Mutating a minibinder against ribosomal protein bL12

The target is large ribosomal subunit protein bL12 from Ureaplasma parvum serovar 3.

Target sequence: MSKLTIEQFIAAIKEMSMLELNDLVKAIETEFGVSAAAPVAAAAAPVAAEAPTEVTIKLVEAGTNKVGVIKLIREITGLGLMEAKTAAETAGSVIKEDVKTEEANEIKKKFDELGAKVQLV

Starting binder sequence: SSWRERHRRRAARILVRMAFKADDIKAEHPDGTMAPEHRRLFLRRTREAIRLATDEEVLRDLRRLERMLRNGPLNEAVVMQMLDITEKLQ

This is the structural model for those sequences.
Amino acid sequence: MSKLTIEQFIAAIKEMSMLELNDLVKAIETEFGVSAAAPVAAAAAPVAAEAPTEVTIKLVEAGTNKVGVIKLIREITGLGLMEAKTAAETAGSVIKEDVKTEEANEIKKKFDELGAKVQLV
Amino acid sequence: SSWRERHRRRAARILVRMAFKADDIKAEHPDGTMAPEHRRLFLRRTREAIRLATDEEVLRDLRRLERMLRNGPLNEAVVMQMLDITEKLQ
Repeated sequence: MSKLTIEQFIAAIKEMSMLELNDLVKAIETEFGVSAAAPVAAAAAPVAAEAPTEVTIKLVEAGTNKVGVIKLIREITGLGLMEAKTAAETAGSVIKEDVKTEEANEIKKKFDELGAKVQLV
Repeated sequence: SSWRERHRRRAARILVRMAFKADDIKAEHPDGTMAPEHRRLFLRRTREAIRLATDEEVLRDLRRLERMLRNGPLNEAVVMQMLDITEKLQ
């Protein structure tokens, strides 16, 4: 990713109005699809929603390693193999609810390693 | 395309079908019992897969599966071994 130096960026920001700064933050968030909200000014910070402590894991797609995904679903959920296969073949299926965020990230990593996509909601 | 690929696909079909059948039987008999005809079937299919195997690691895993099936219970370890081998074959 191309980058300005931090010093160049700070200099440009000092020249900006609060409205222009808000627009810059929104453009960054849109361009990268992430929140850039490290608080830069307390008065301009949105009320941050507390990060969820538990999330739900949804399978978006199983990818090409279906047997590996079925196996992982079985290991996580204890489902029978036919039920795990059905979950693997169903886009949007809920794999596990109310999972602590740290554990859910580890599970997501395992699905990513198999070539699957999951969503934490 | 190659005979190795055809053998690998056939072995994978054998293993995945065994895994699903074994899981059904395991669910009906959580104590790990299986009827002698099922044990004979699983051993026969495992030996068929051994004859098709072209990869040394897969062959070692199949021989382990065969040992587990000879006199052991039909448990989670057996089902997972079948799936592990299937995953290596695809």

All structures and effects on binding described here are computed predictions, not laboratory measurements.

1. Problem: The starting design is the first parent. Its F20, in helix 1, rests against target L81, M82 and K85. What does F20Y do? Solution: Predicted binding is greatly reduced. Tyrosine meets the same residues, while binder E87 loses contact with target G68. The added hydroxyl may be costly in a largely nonpolar patch, though the contacts hardly explain so large a drop.

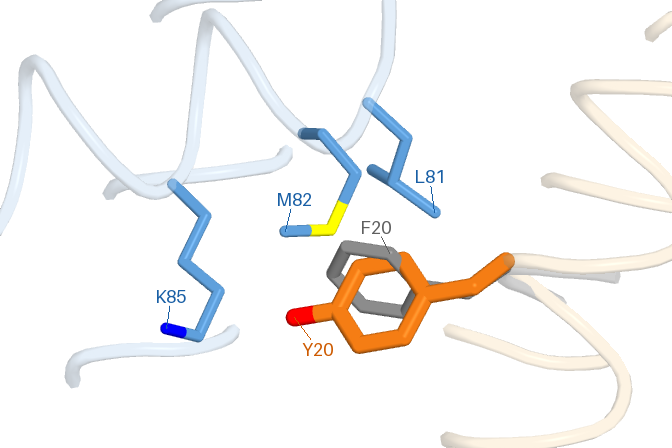
F20Y is shown with the old side chain in gray, the new one in orange, and target L81, M82 and K85 in blue. Dashes in these pictures mark polar contacts in a single prediction; the text counts only contacts that most of the models share.

2. Problem: Binder E76, in helix 4, forms a salt bridge with target R74. How does E76I fare? Solution: The candidate underperforms badly in silico and cannot be placed reliably on the target. Isoleucine has no charge to offer the arginine, which probably accounts for the loss.

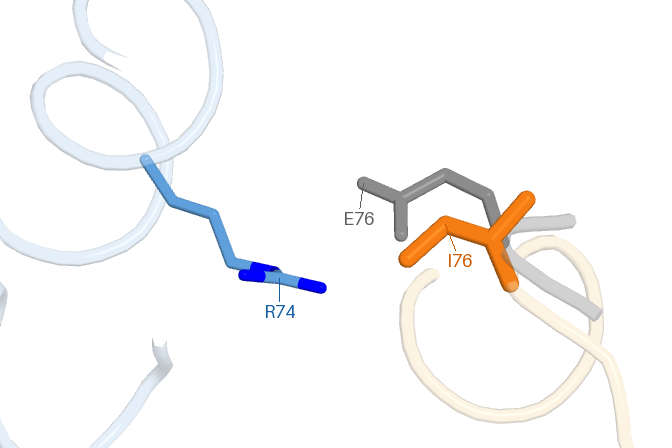
E76I is shown beside target R74.

3. Problem: Binder D23, in helix 1, pairs with target R74, touches target L81 and hydrogen-bonds to its backbone. What follows from D23M? Solution: The predicted effect is strongly negative, and the binding arrangement becomes uncertain. Methionine could lie against a leucine, but presumably cannot replace either polar interaction of the carboxylate.

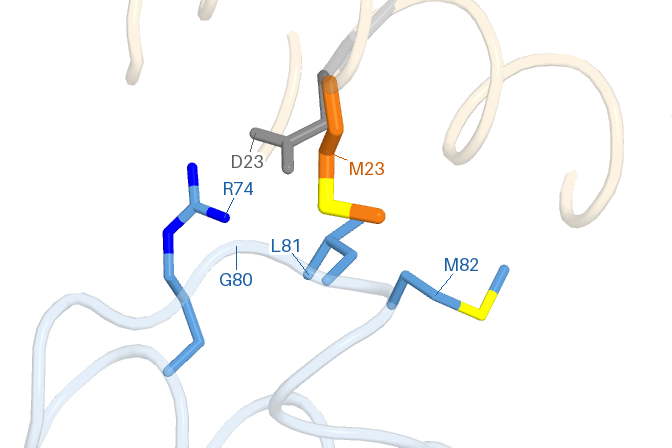
D23M is overlaid on the parent's pose, with target R74, G80, L81 and M82.

4. Problem: Binder D84, in helix 4, makes a salt bridge to target K71. What is the effect of D84I? Solution: The mutation is predicted to be highly deleterious. No dependable complex emerges, likely because a nonpolar side chain cannot balance the lysine's charge.

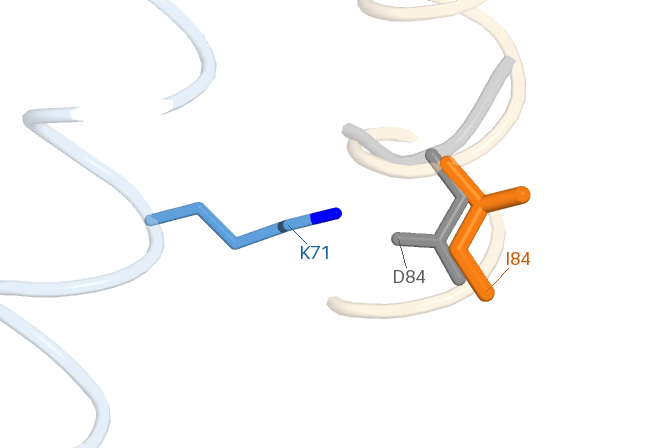
D84I is overlaid on the parent's pose, next to target K71.

5. Problem: Binder E87, in helix 4, lies against target N65 and G68, with a hydrogen bond to N65 and a salt bridge to target K71. How does E87S compare? Solution: It is far inferior by the score, and its placement is unresolved. Serine is polar but uncharged, and probably too short to reach the same partners.

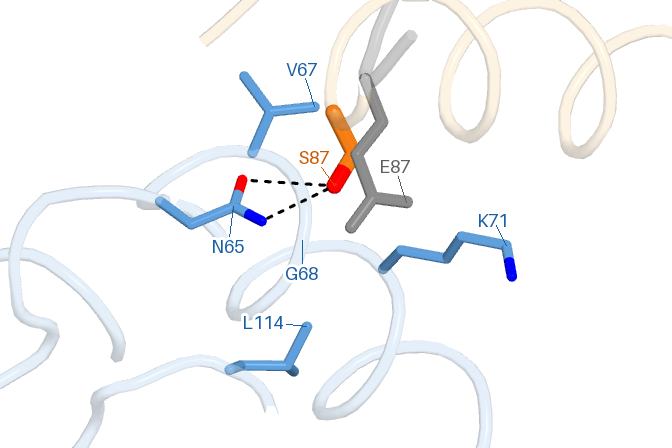
E87S is shown with target N65, V67, G68 and K71.

6. Problem: E87R puts a long, positive side chain where the binder's glutamate meets target N65, G68 and K71. What happens? Solution: Predicted binding is sharply reduced, with no trustworthy contacts to inspect. Arginine likely turns attraction to K71 into repulsion.

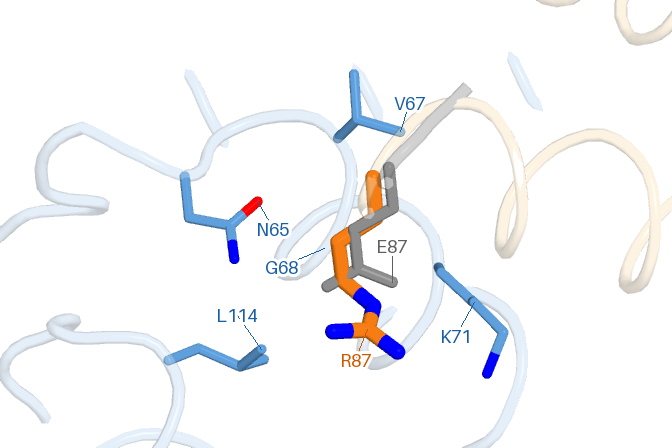
E87R appears among target N65, V67, G68 and K71.

7. Problem: Binder K26, in helix 1, sits near target R74, which is also positive. What does K26G do? Solution: The predicted effect is strongly negative, and the binder finds no clear position. Removing a like charge does not explain this. Glycine may destabilize the helix, or the lysine may support nearby acidic binder residues.

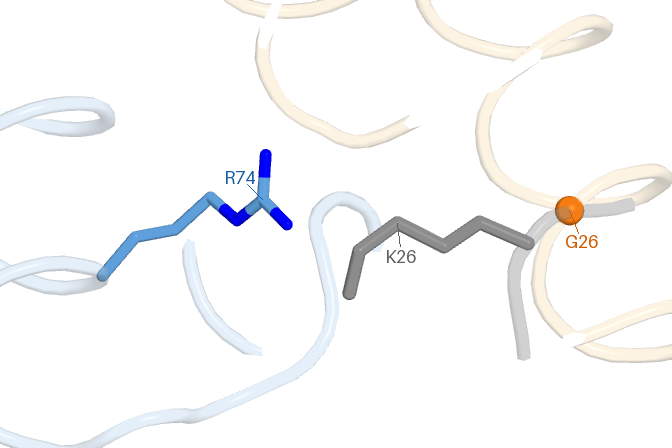
K26G is shown near target R74.

8. Problem: F20V shrinks the binder side chain facing target L81, M82 and K85. How does the candidate perform? Solution: It underperforms by a wide margin in silico, and its docking is uncertain. Valine may be too short to cover this patch, and branching next to the backbone suits helices poorly.

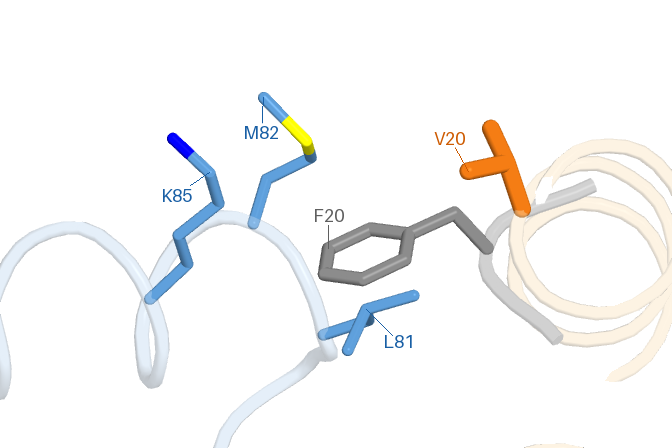
F20V is shown with target L81, M82 and K85.

9. Problem: E87K places lysine at the binder position that contacts target N65, G68 and K71. What is the result? Solution: The mutation is predicted to be severely deleterious, leaving no well-defined complex. As with arginine, the likely cause is a positive charge replacing the acidic partner of K71.

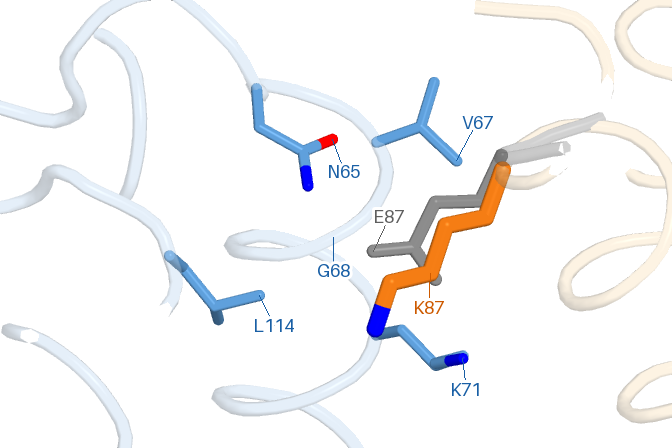
E87K is overlaid on the parent's pose, with target N65, V67, G68 and K71.

10. Problem: Binder V79, in helix 4, only grazes target R74 and L81. What does V79L bring? Solution: The candidate is far inferior by the score. Leucine does settle against R74, so the contacts leave the result unexplained. The extra bulk might disturb an arginine that also pairs with binder D23 and E76.

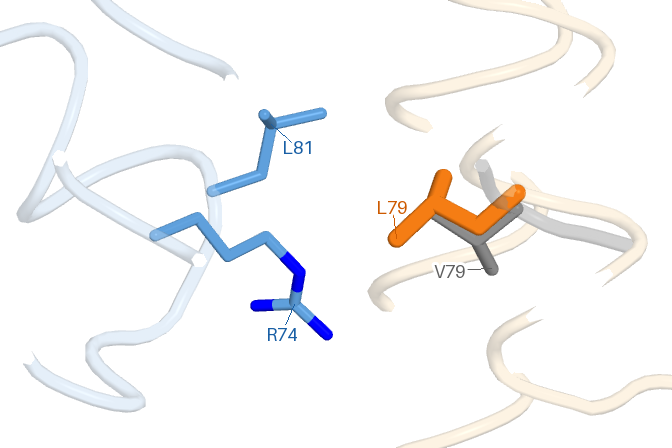
V79L is shown beside target R74 and L81.

11. Problem: E76Q swaps the binder acid paired with target R74 for an amide of similar size. How does it fare? Solution: Predicted binding is greatly reduced, and the interface is no longer reliably defined. Since glutamine and isoleucine both lose, the negative charge itself appears to matter.

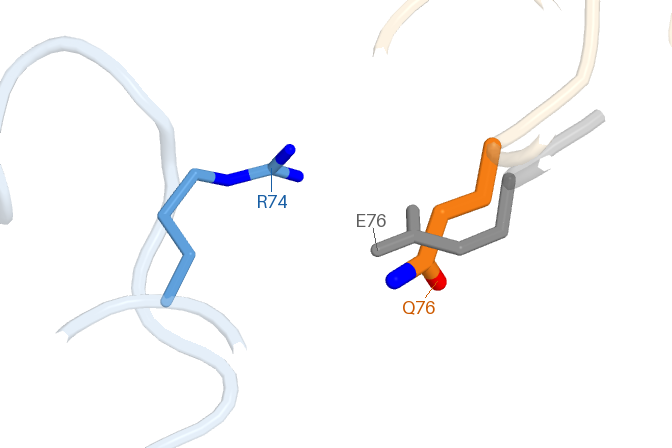
E76Q appears next to target R74.

12. Problem: Binder V16, in helix 1, has no consistent contact with the target. What does V16M do? Solution: Predicted binding is improved, and this candidate becomes the parent. Methionine brushes target I70, and binder E87 gains contact with target V67. Longer reach and a better fit to a helix may both contribute, as the new direct contact is slight.

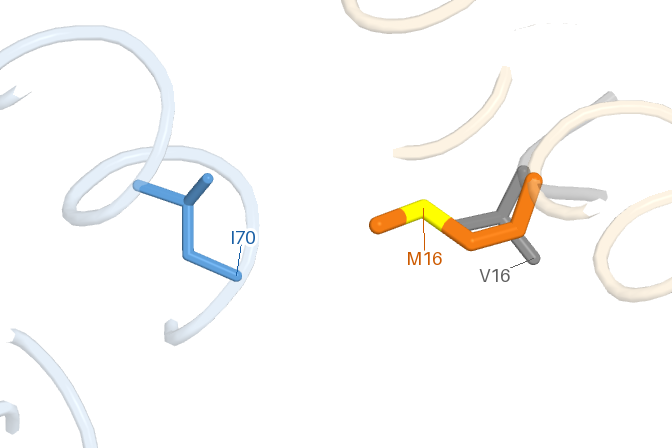
V16M is shown near target I70.

13. Problem: In the new parent, Q90 in the terminal loop hydrogen-bonds to target N65 and leans on target V67. What follows from Q90K? Solution: The predicted effect is strongly negative. Lysine keeps no lasting hold on the target, perhaps because it lacks the amide and brings positive charge toward a lysine-rich surface.

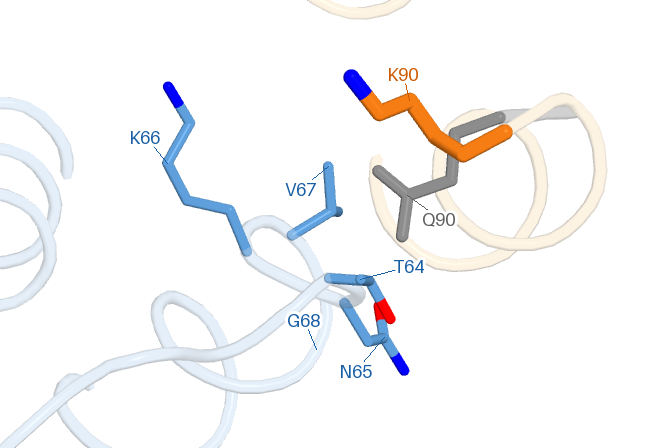
Q90K is shown with target T64, N65, K66, V67 and G68.

14. Problem: Binder L83, in helix 4, nestles against target K71 and L81. How does L83I compare? Solution: It underperforms the parent heavily in silico. Isoleucine touches the same residues, so the contacts offer no explanation. Moving the branch toward the backbone may worsen the fit or strain the helix.

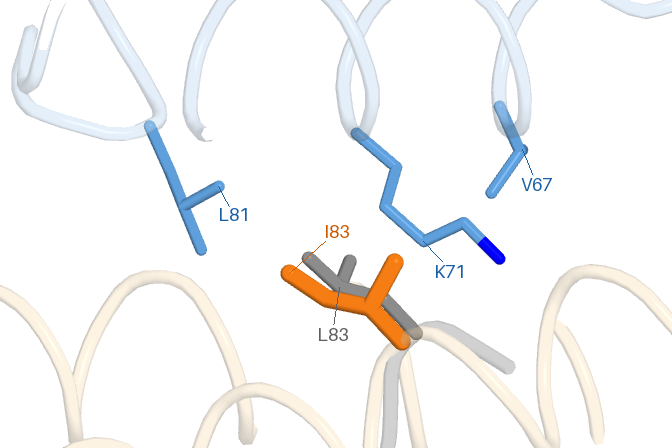
L83I appears with target V67, K71 and L81.

15. Problem: F20L replaces the binder's aromatic ring against target L81, M82 and K85 with an aliphatic chain. What happens? Solution: The candidate outperforms the parent in silico and replaces it, now carrying V16M+F20L. Leucine keeps L81 and M82 but lets go of K85. Binder Q90 gains packing with target N65 and a hydrogen bond to the backbone of target V67, while binder M80 loses target E75. Leucine, longer than valine and less bulky than either ring, may let the binder seat better.

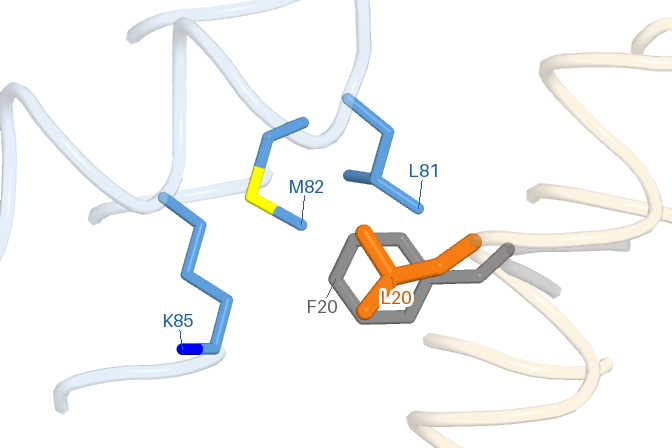
F20L is shown against target L81, M82 and K85.

16. Problem: Binder M80, in helix 4, now rests on target K71. What is the effect of M80P? Solution: It is predicted to be highly deleterious, and the binder's position becomes doubtful. Proline lacks a backbone amide hydrogen and probably distorts the helix that carries binder E76, D84 and E87.

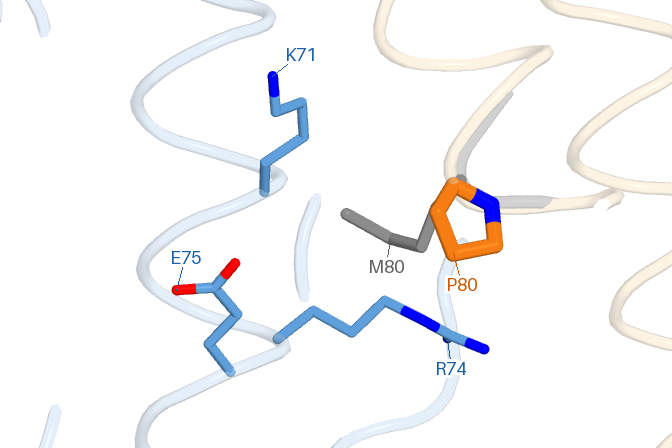
M80P is overlaid on the parent's pose, with target K71, R74 and E75.

17. Problem: Binder L20 covers target L81 and M82. What does L20D do? Solution: Predicted binding is reduced. Aspartate gives up both contacts for a salt bridge with target K85, and binder M80 regains target E75. The new charge pair seems not to repay the lost hydrophobic packing.

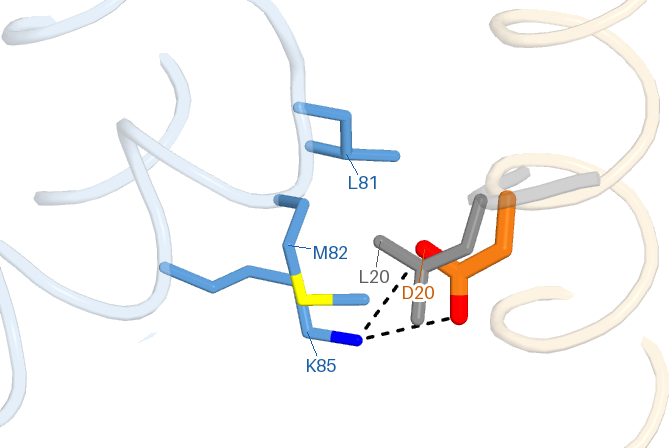
L20D appears beside target L81, M82 and K85.

18. Problem: Binder E87 touches target N65, V67 and G68, hydrogen-bonds to N65 and pairs with target K71. How does E87V fare? Solution: It is far inferior to the parent by the score. Valine retains only V67, although binder M16 picks up target L81. Nonpolar contact apparently cannot substitute for the salt bridge and hydrogen bond.

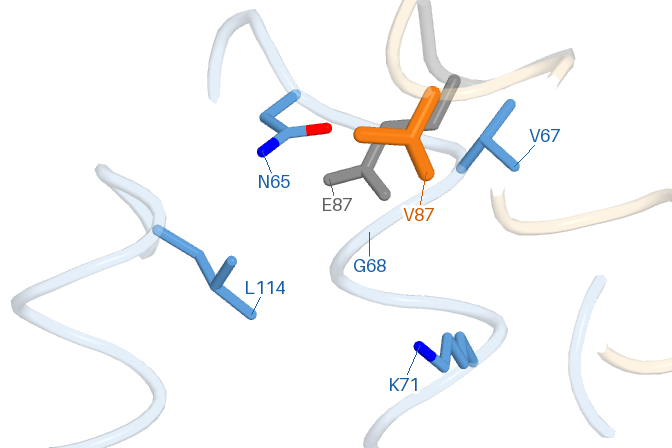
E87V is shown with target N65, V67, G68 and K71.

The best design overall is V16M+F20L. It far outperforms the starting binder in silico, and its interface is predicted with confidence.

Final binder sequence: SSWRERHRRRAARILMRMALKADDIKAEHPDGTMAPEHRRLFLRRTREAIRLATDEEVLRDLRRLERMLRNGPLNEAVVMQMLDITEKLQ

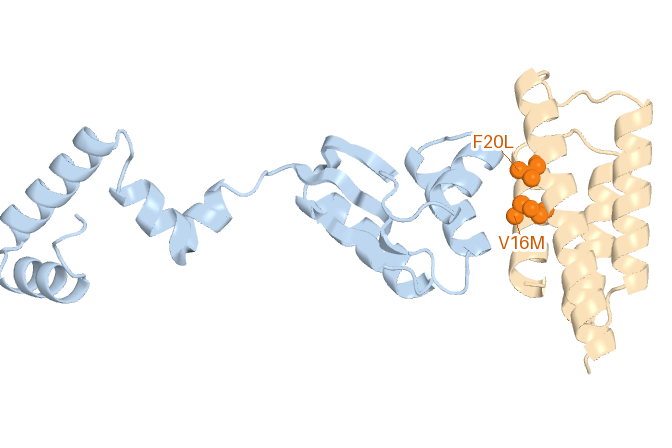
The final complex shows the target in pale blue and the binder in pale orange, with the V16M+F20L side chains as orange spheres.

Against this target, the predictions favor acidic side chains facing its positive charges: binder D23 and E76 for target R74, and binder D84 and E87 for target K71. Hydrogen bonds accompany these pairs, from binder D23 to the backbone of target L81, and from binder E87 and Q90 to target N65. The neutral Q90 also bonds to the backbone of target V67.

For nonpolar packing, the predictions favor leucine at binder position 20, over target L81 and M82, and at position 83, against target K71 and L81. Methionine is preferred to valine at binder position 16, although its partner varies between models and is target K85 in the final complex. Binder M80 and T86 complete the interface at target K71 and V67, respectively.

The predictions disfavor neutralizing any of the four acids, or placing positive charge at binder positions 87 and 90. They also argue against tyrosine, valine or aspartate at 20, leucine at 79, isoleucine at 83, and the helix-weakening choices of glycine at 26 and proline at 80.